Editing a nanobody against a DUF905 domain-containing protein

The target was a DUF905 domain-containing protein from Gammaproteobacteria.

Target sequence: MNEARAVLPDDTFTREQAEAVAAQYTNVVTEEGQGAHFRLVLLHEGFMTWWAWNFEQGSRGEINHAIKRYGIRKSQ

Starting nanobody, numbered sequentially rather than by an antibody scheme: QVQLVESGGGSVQPGESLRLSCQASGRAISQLLVAWYRQAPGKQRELVARILLDGSTRYGDSAWGRFTISRDNTRNTVYLQMTSLNVEDTAVYYCNGNDAEYDRATKKSSYWGRGTQVTVSS

This is the structural model for those sequences.
């Protein structure tokens, strides 16, 4: 089984993709918005530092990079 | 109750400039992470610009080199200065505010304005 770290795609993403990323970290959450909108949120000591909405197009490099650098992996 | 009101939209010709404003009430803009999004007819809503609490900024691909986001805490307002406008910039521009202090219990940290129309046509 590959243990690849889930990341958000560069374009739109699904709830399943967002939840797979959030499940790996204590400081990353999914949040429902209006209608069909939802997002992934990165936290630091209770403060939102970054987010990505499911409808956004363009580079996801910054949120993926922030999660890689500042995400707190759930312990094993 | 937190409200965001956009203003400054209008009709302009290609090459002209506009300045959009997003004024917050019910929350200090210094406590919000603010972004501008836009949506043209038949297209998905897309990021234009965002400004974080530390003043750092990020721009969407469509805004590269032409738009500037800024914040004035004393006026409780975030601005989007748009220059070198072209027809493809025609859209409704939305202000999105996000509480910096996140409430995990409610997960309700986002606010949207009603949008302001920008139309670029010859």
């Amino acid at each position: 089984m590959n243990e690849a770290r889930a990341v958000l795609p560069d374009d739109t993403f699904t709830r399943e993709q967002a939840e797979a990323v959030a499940a790996q970290y204590t400081n990353v959450v999914t949040e429902e918005g209006q209608g069909a909108h939802f997002r992934l949120v990165l936290l630091h000591e209770g403060f939102m530092t970054w987010w990505a909405w499911n409808f956004e197009q363009g580079s996801r490099g910054e949120i993926n990079h922030a999660i890689k650098r500042y995400g707190i992996r759930k312990s094993q | 109750q937190v409200q965001l009101v956009e203003s400054g939209g209008g009709s302009v010709q290609p090459g002209e400039s506009l300045r959009l404003s997003c004024q917050a009430s019910g929350r200090a803009i210094s406590q919000l992470l603010v972004a501008w999004y836009r949506q043209a007819p038949g297209k998905q809503r897309e990021l234009v610009a965002r400004i974080l609490l530390d003043g750092s900024t990020r721009y969407g691909d469509s805004a590269w080199g032409r738009f500037t986001i800024s914040r004035d805490n004393t006026r409780n307002t975030v601005y989007l200065q748009m220059t070198s406008l072209n027809v493809e910039d025609t859209a409704v521009y939305y202000c999105n505010g996000n509480d910096a202090e996140y409430d995990r219990a409610t997960k309700k940290s986002s606010y949207w304005g009603r949008g302001t129309q920008v139309t670029v046509s010859s």

All structures and binding effects here were computed, not measured in a lab.

1. The binder was first modified through N98D/A100V/Y102T/S110V, and its predicted affinity fell sharply. In the starting CDR3 loop, Tyr102 lay against target Val29, Glu31, Val41, Leu43 and Met48, while Asn98 hydrogen-bonded to target Arg39. Threonine probably could not cover the same patch, but the variant could not be placed reliably, and no single edit could be blamed.

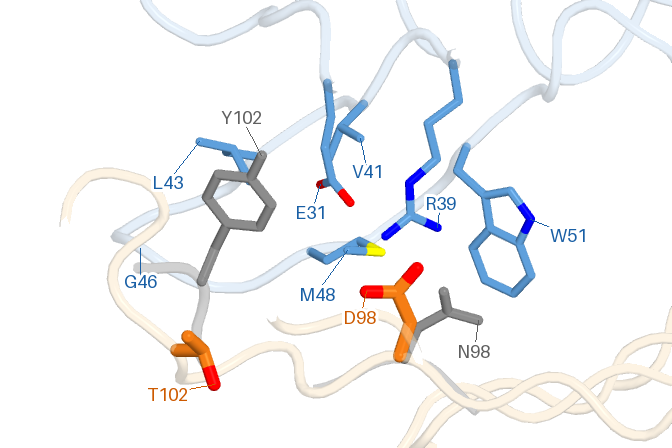
Y102T and N98D are overlaid on the earlier pose near target Glu31, Arg39 and Met48, with old side chains gray, new ones orange and target residues blue. Only one of the repeated predictions is pictured each time, with dashes for its possible hydrogen bonds; a bond that most other predictions lack is treated as absent in the text.

2. Judged against the parent sequence, still the starting design, L33I/R58K/N96I/N98G conferred much weaker predicted binding. Binder Leu33 had touched target Met48 and Trp51, and Arg58 had formed a salt bridge with target Glu62. Glycine removed the side chain that reached target Arg39, a plausible cost, though no dependable structure emerged to show it.

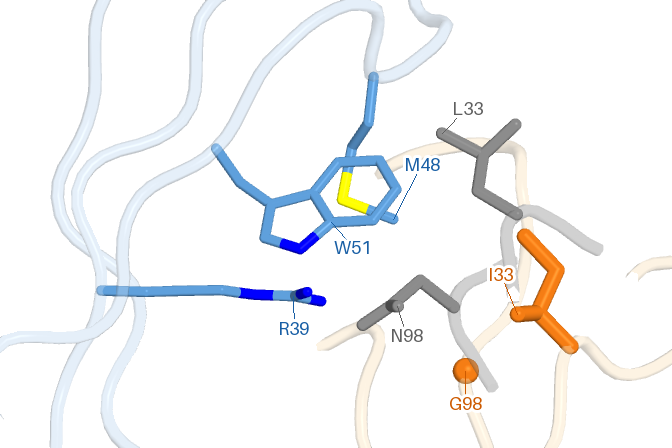
N98G and L33I are shown with target Arg39, Met48 and Trp51.

3. The model said S110A strengthened the interface, and the edit joined the parent sequence. Both serine and alanine rested on target Trp53, and neighbouring binder Ser109 gained a backbone hydrogen bond to target Glu31. A methyl group probably suited the aromatic ring better than a hydroxyl that made no hydrogen bond to the target.

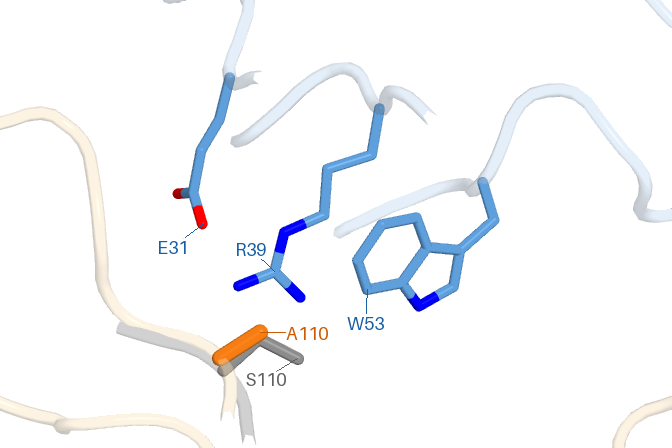
S110A is shown with target Glu31, Arg39 and Trp53.

4. With R50L in the binder, predicted affinity held about steady, and the edit was set aside. Leucine kept this CDR2 position against target Trp51, suggesting that the contact needed no positive charge. Nearby gains and losses may have cancelled: binder Tyr37, for example, traded a hydrogen bond to target Glu56 for one to Trp53.

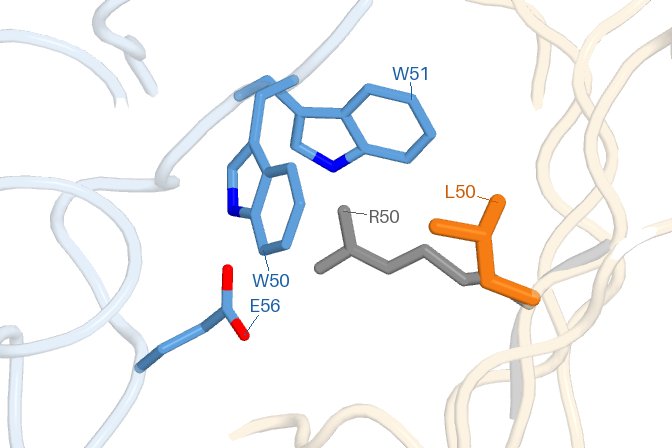
R50L is shown with target Trp50, Trp51 and Glu56.

5. Compared with the parent sequence, A105E made no real difference to predicted binding and was not kept. Neither side chain had a lasting contact with the target, which probably explained why this CDR3 position tolerated a new charge.

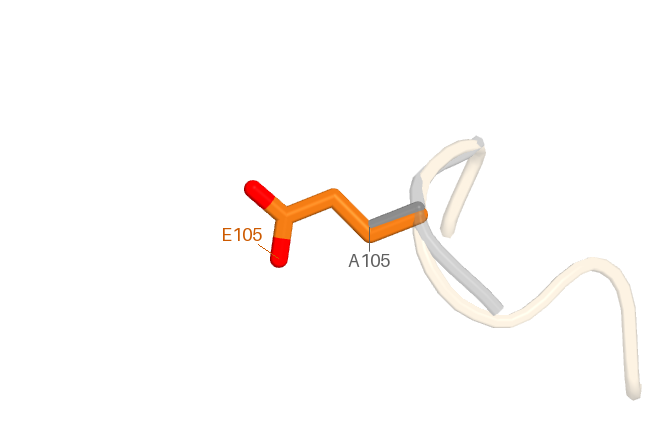
A105E is shown with no target residue close enough to draw.

6. According to the model, R104F left the interface about as strong, so the parent sequence stayed. Arginine's hydrogen bond to the backbone of target Thr26 gave way to nonpolar contact with Leu43, while binder Tyr102 lost touch with target Val41. It looked like an even trade.

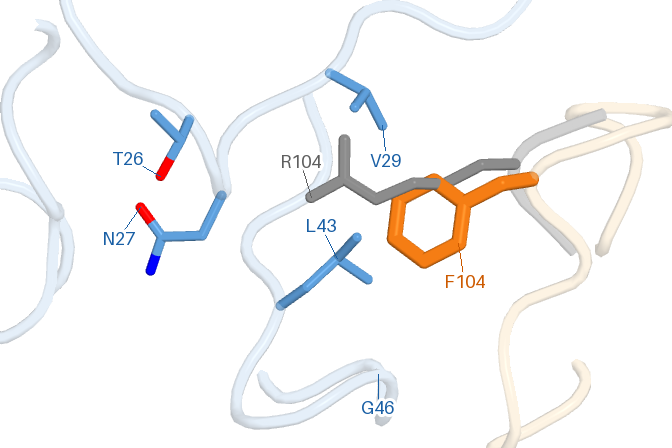
R104F is shown with target Thr26, Val29 and Leu43.

7. The next round modified the binder through Y102F, and its predicted affinity fell. Phenylalanine kept most of the ring's packing and the backbone hydrogen bond with target Gly46, but lost the hydrogen bond to target Glu31 and the contact with Val41. Tyrosine's hydroxyl, a good partner for a carboxylate, appeared to matter.

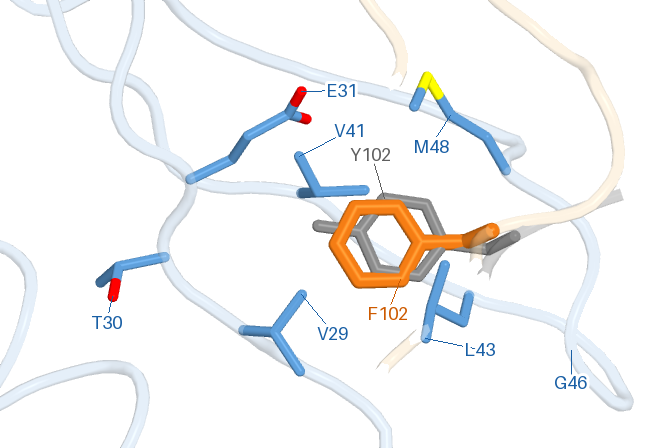
Y102F is shown with target Glu31, Val41, Gly46 and Met48.

8. Set against the parent sequence, Y102I greatly diminished predicted binding. Isoleucine still reached target Val41, Leu43 and Met48, but lost Val29 and the hydrogen bonds to Glu31 and Gly46. Hydrophobicity alone seemed insufficient: the flat ring probably spanned the patch and helped position the loop's backbone.

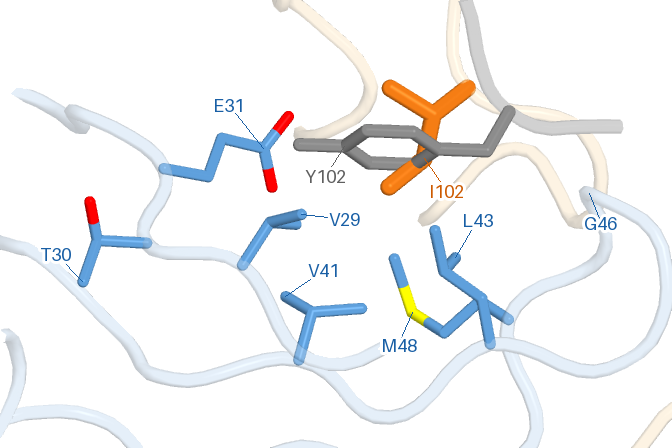
Y102I is shown with target Val29, Glu31, Leu43 and Gly46.

9. The model said A35W weakened the interface severely. The new tryptophan touched target Trp51, as alanine had, but binder Tyr37 lost its hydrogen bond to that residue and its packing against target Trp53. The bulky ring probably pushed the surfaces out of register, and new contacts from binder Arg45 to target Gln34 and His37 did not compensate.

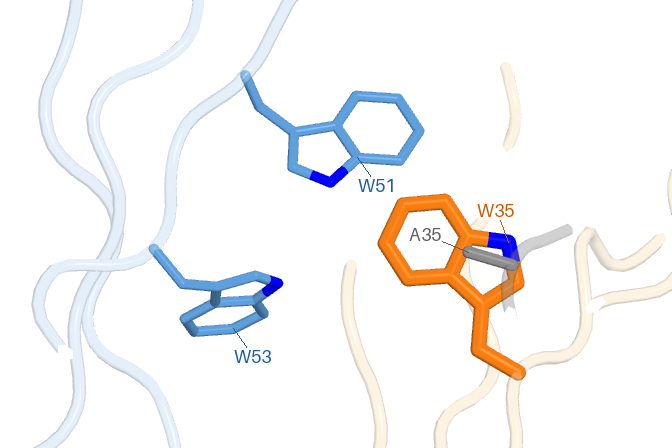
A35W is shown with target Trp51 and Trp53.

10. When the binder took on R104Y, its predicted affinity barely moved, and the edit was dropped. Like phenylalanine, tyrosine exchanged the hydrogen bond to target Thr26 for packing against Leu43. Its extra hydroxyl found no partner on the target.

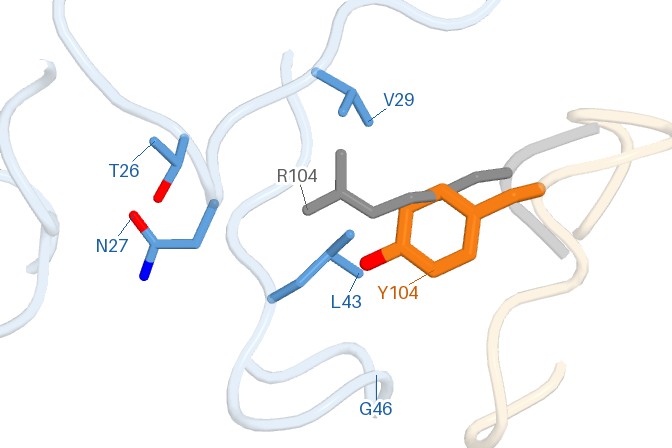
R104Y is shown with target Thr26, Val29 and Leu43.

11. Relative to the parent sequence, R58K/E101Y/K108L/A110S gave far poorer predicted binding. Binder Leu108 settled against target Val41 and Met48, while Tyr102 lost those same contacts and its hydrogen bond to target Glu31. Leucine may have competed with tyrosine for the patch, but the set also undid the helpful S110A, and the effects could not be separated.

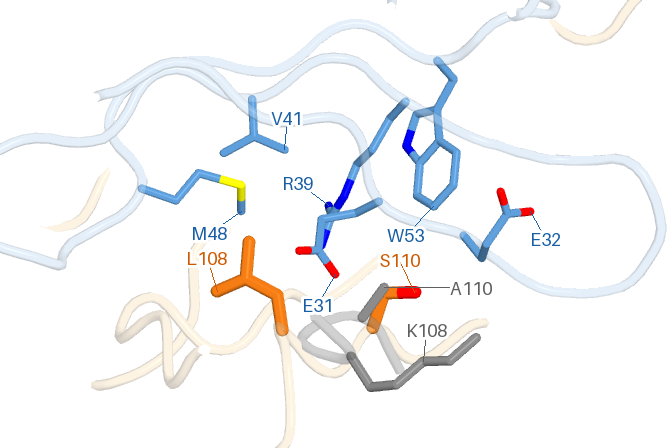
K108L and A110S are shown with target Glu31, Val41, Met48 and Trp53.

12. In the model, L33Q/R50T/L52D/N96D weakened the interface greatly. Binder position 33 lost target Met48, position 50 lost target Trp51, and Tyr37 gave up its hydrogen bond to target Trp51 and its packing on Trp53. Together, these polar and acidic side chains probably made a poor cover for a surface of methionine and tryptophan.

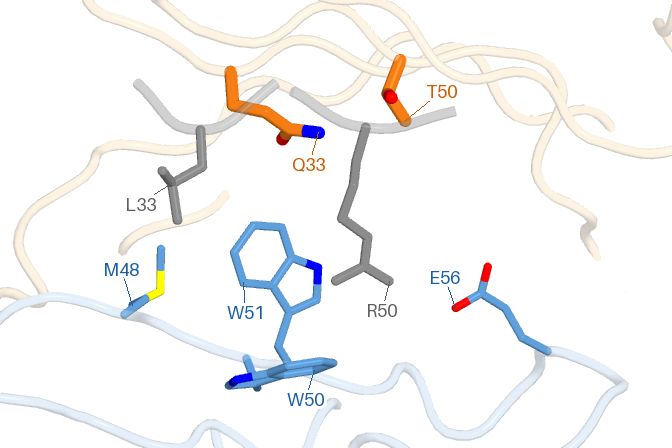
L33Q and R50T are shown with target Met48, Trp50 and Trp51.

13. The binder was then modified through L33W, and its predicted affinity dropped steeply. Tryptophan kept contact with target Trp51 but met Thr49 in place of Met48, and binder Ala35 came away from target Trp51. As at position 35, a large ring seemed to fit less well than the smaller aliphatic side chain.

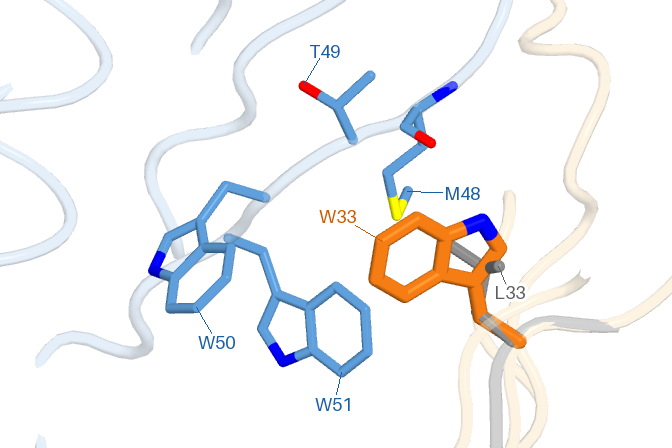
L33W is shown with target Met48, Thr49 and Trp51.

14. Judged against the parent sequence, N96S conferred far weaker predicted binding. Binder Asn96 had only grazed target Trp51 and Trp53, so its direct contacts did not explain so large a loss. However, binder Ser109 also lost its hydrogen bond to target Arg39 and its backbone bond to Glu31, hinting that Asn96 helped hold CDR3 in shape.

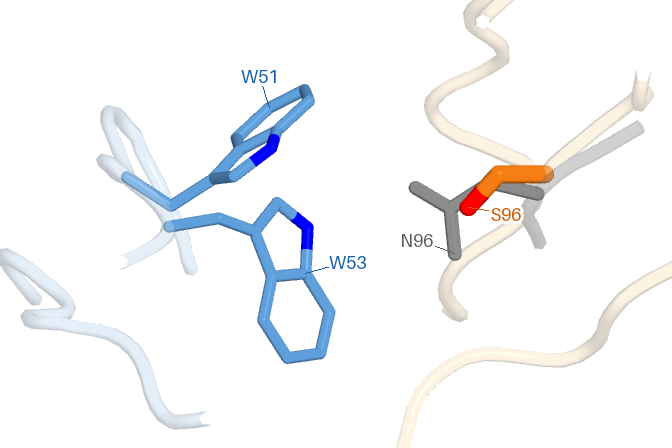
N96S is shown with target Trp51 and Trp53.

15. The model said R50L/D99N/R104F/S109N strengthened the interface, and all four edits entered the parent sequence. Binder Leu50 lay against target Trp51, Phe104 met target Leu43, and Asn99 only brushed target Met48. Asn109 kept serine's hydrogen bonding to target Glu31 but not to Arg39. R50L and R104F had each been neutral alone, so the gain may have come from D99N, S109N or the combination; the contacts did not settle which.

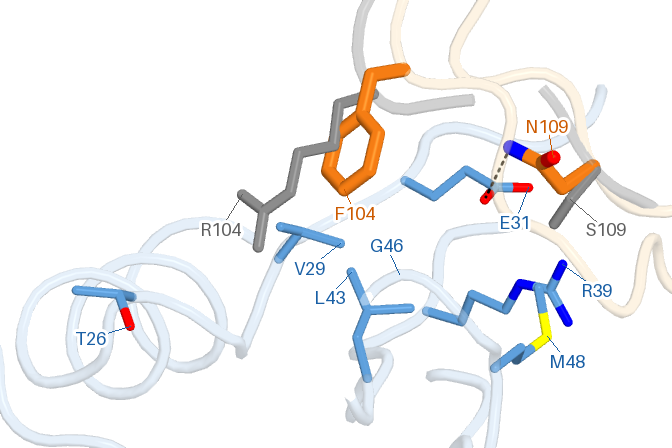
S109N and R104F are shown with target Thr26, Glu31, Arg39 and Leu43.

16. With R58H added to this new parent sequence, predicted affinity fell sharply. Binder Arg58 had lain against target Trp50 and formed a salt bridge with Glu62. Histidine, shorter and mostly uncharged, may have lacked the reach, although the variant gave no trustworthy bound structure to inspect.

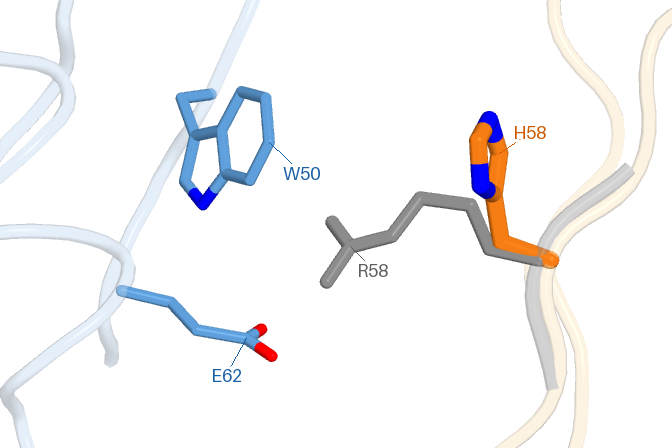
R58H is overlaid on the earlier pose beside target Trp50 and Glu62.

17. Compared with the parent sequence, N98D reduced predicted binding. Aspartate turned the hydrogen bond with target Arg39 into a salt bridge, but lost contact with Trp51. Binder Leu33 also lost target Met48, and Tyr37 lost its hydrogen bond to target Trp51. Placing a charge beside these nonpolar residues may have cost more than the ion pair returned.

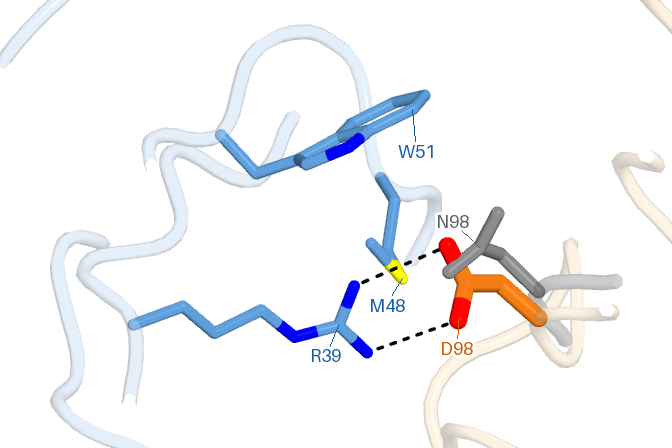
N98D is shown with target Arg39, Met48 and Trp51.

18. According to the model, Q31L strengthened the interface, and it was carried forward. Neither side chain at this CDR1 position touched the target consistently. Elsewhere, binder Tyr37 gained a hydrogen bond to target Trp53, while Arg58 lost its salt bridge with target Glu62. The benefit was presumably indirect, and the contacts offered no clear explanation.

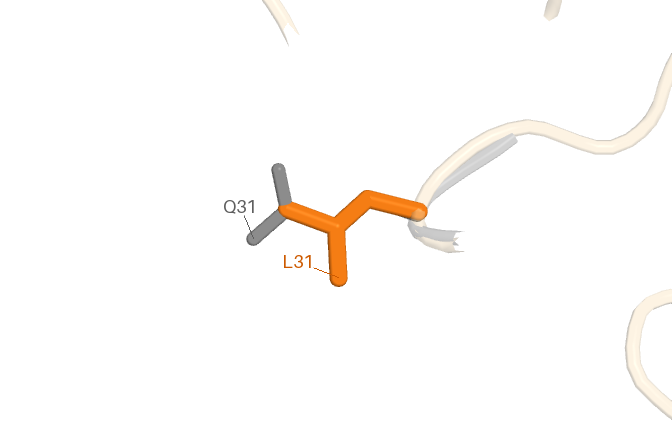
Q31L is shown with no target residue close enough to draw.

19. The binder was modified through N109Y, and its predicted affinity fell a long way. Binder Asn109 had made both backbone and side-chain hydrogen bonds to target Glu31. Tyrosine may have been too large for a polar site that accepted serine and asparagine, but the variant's placement was too uncertain to tell.

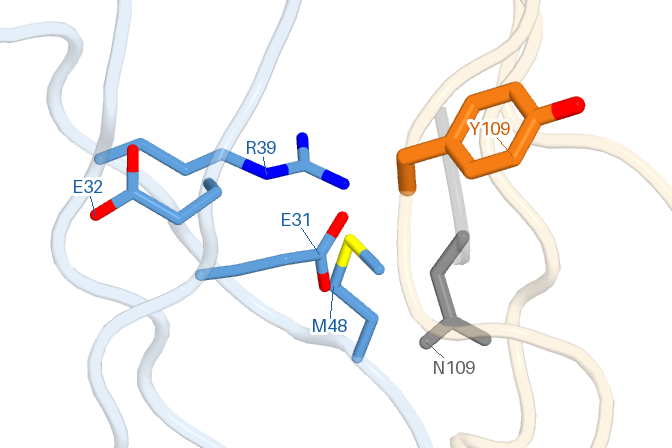
N109Y is overlaid on the earlier pose near target Glu31, Arg39 and Met48.

The best design came from round 18. It carried Q31L/R50L/D99N/R104F/S109N/S110A and was predicted to bind far better than the starting nanobody, with a confidently modelled interface.

Final sequence: QVQLVESGGGSVQPGESLRLSCQASGRAISLLLVAWYRQAPGKQRELVALILLDGSTRYGDSAWGRFTISRDNTRNTVYLQMTSLNVEDTAVYYCNGNNAEYDFATKKNAYWGRGTQVTVSS

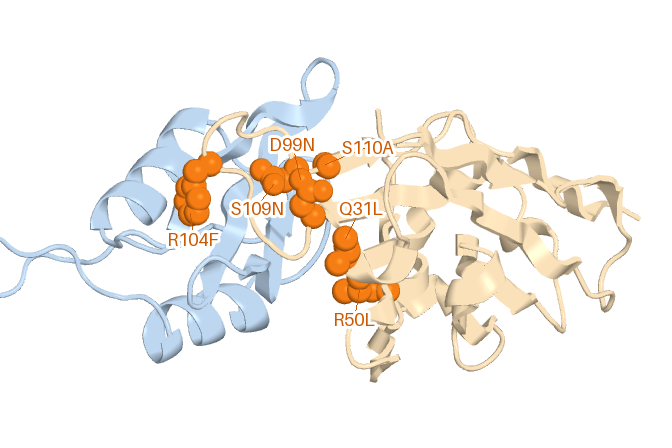
The final complex is shown with the target pale blue, the binder pale orange and side chains that differ from the start as orange spheres.

The predictions favor a binder that covers two neighbouring target surfaces. The first, formed by Val29, Val41, Leu43 and Met48 with Glu31 beside them, calls for tyrosine at binder position 102, its ring on the nonpolar residues and its hydroxyl available to the glutamate. Backbone hydrogen bonds from binder Ala100 and Tyr102 to target Met48 and Gly46 support it, along with a compact polar residue at 109. Binder position 104 accepts arginine or an aromatic ring.

The second surface, around target Trp51 and Trp53, is best met by binder framework residues Tyr37 and Trp112, leucine at 33, alanine at 35 and 110, and leucine or arginine at 50. The predictions also favor keeping binder Asn96, a neutral Asn98 facing target Arg39, and Arg58 against target Trp50, with leucine at binder position 31 helping for unclear reasons. They disfavor large rings at binder positions 33, 35 and 109, added acidic or polar groups around the target's tryptophans, and changes that disturb the contacts of binder Tyr102.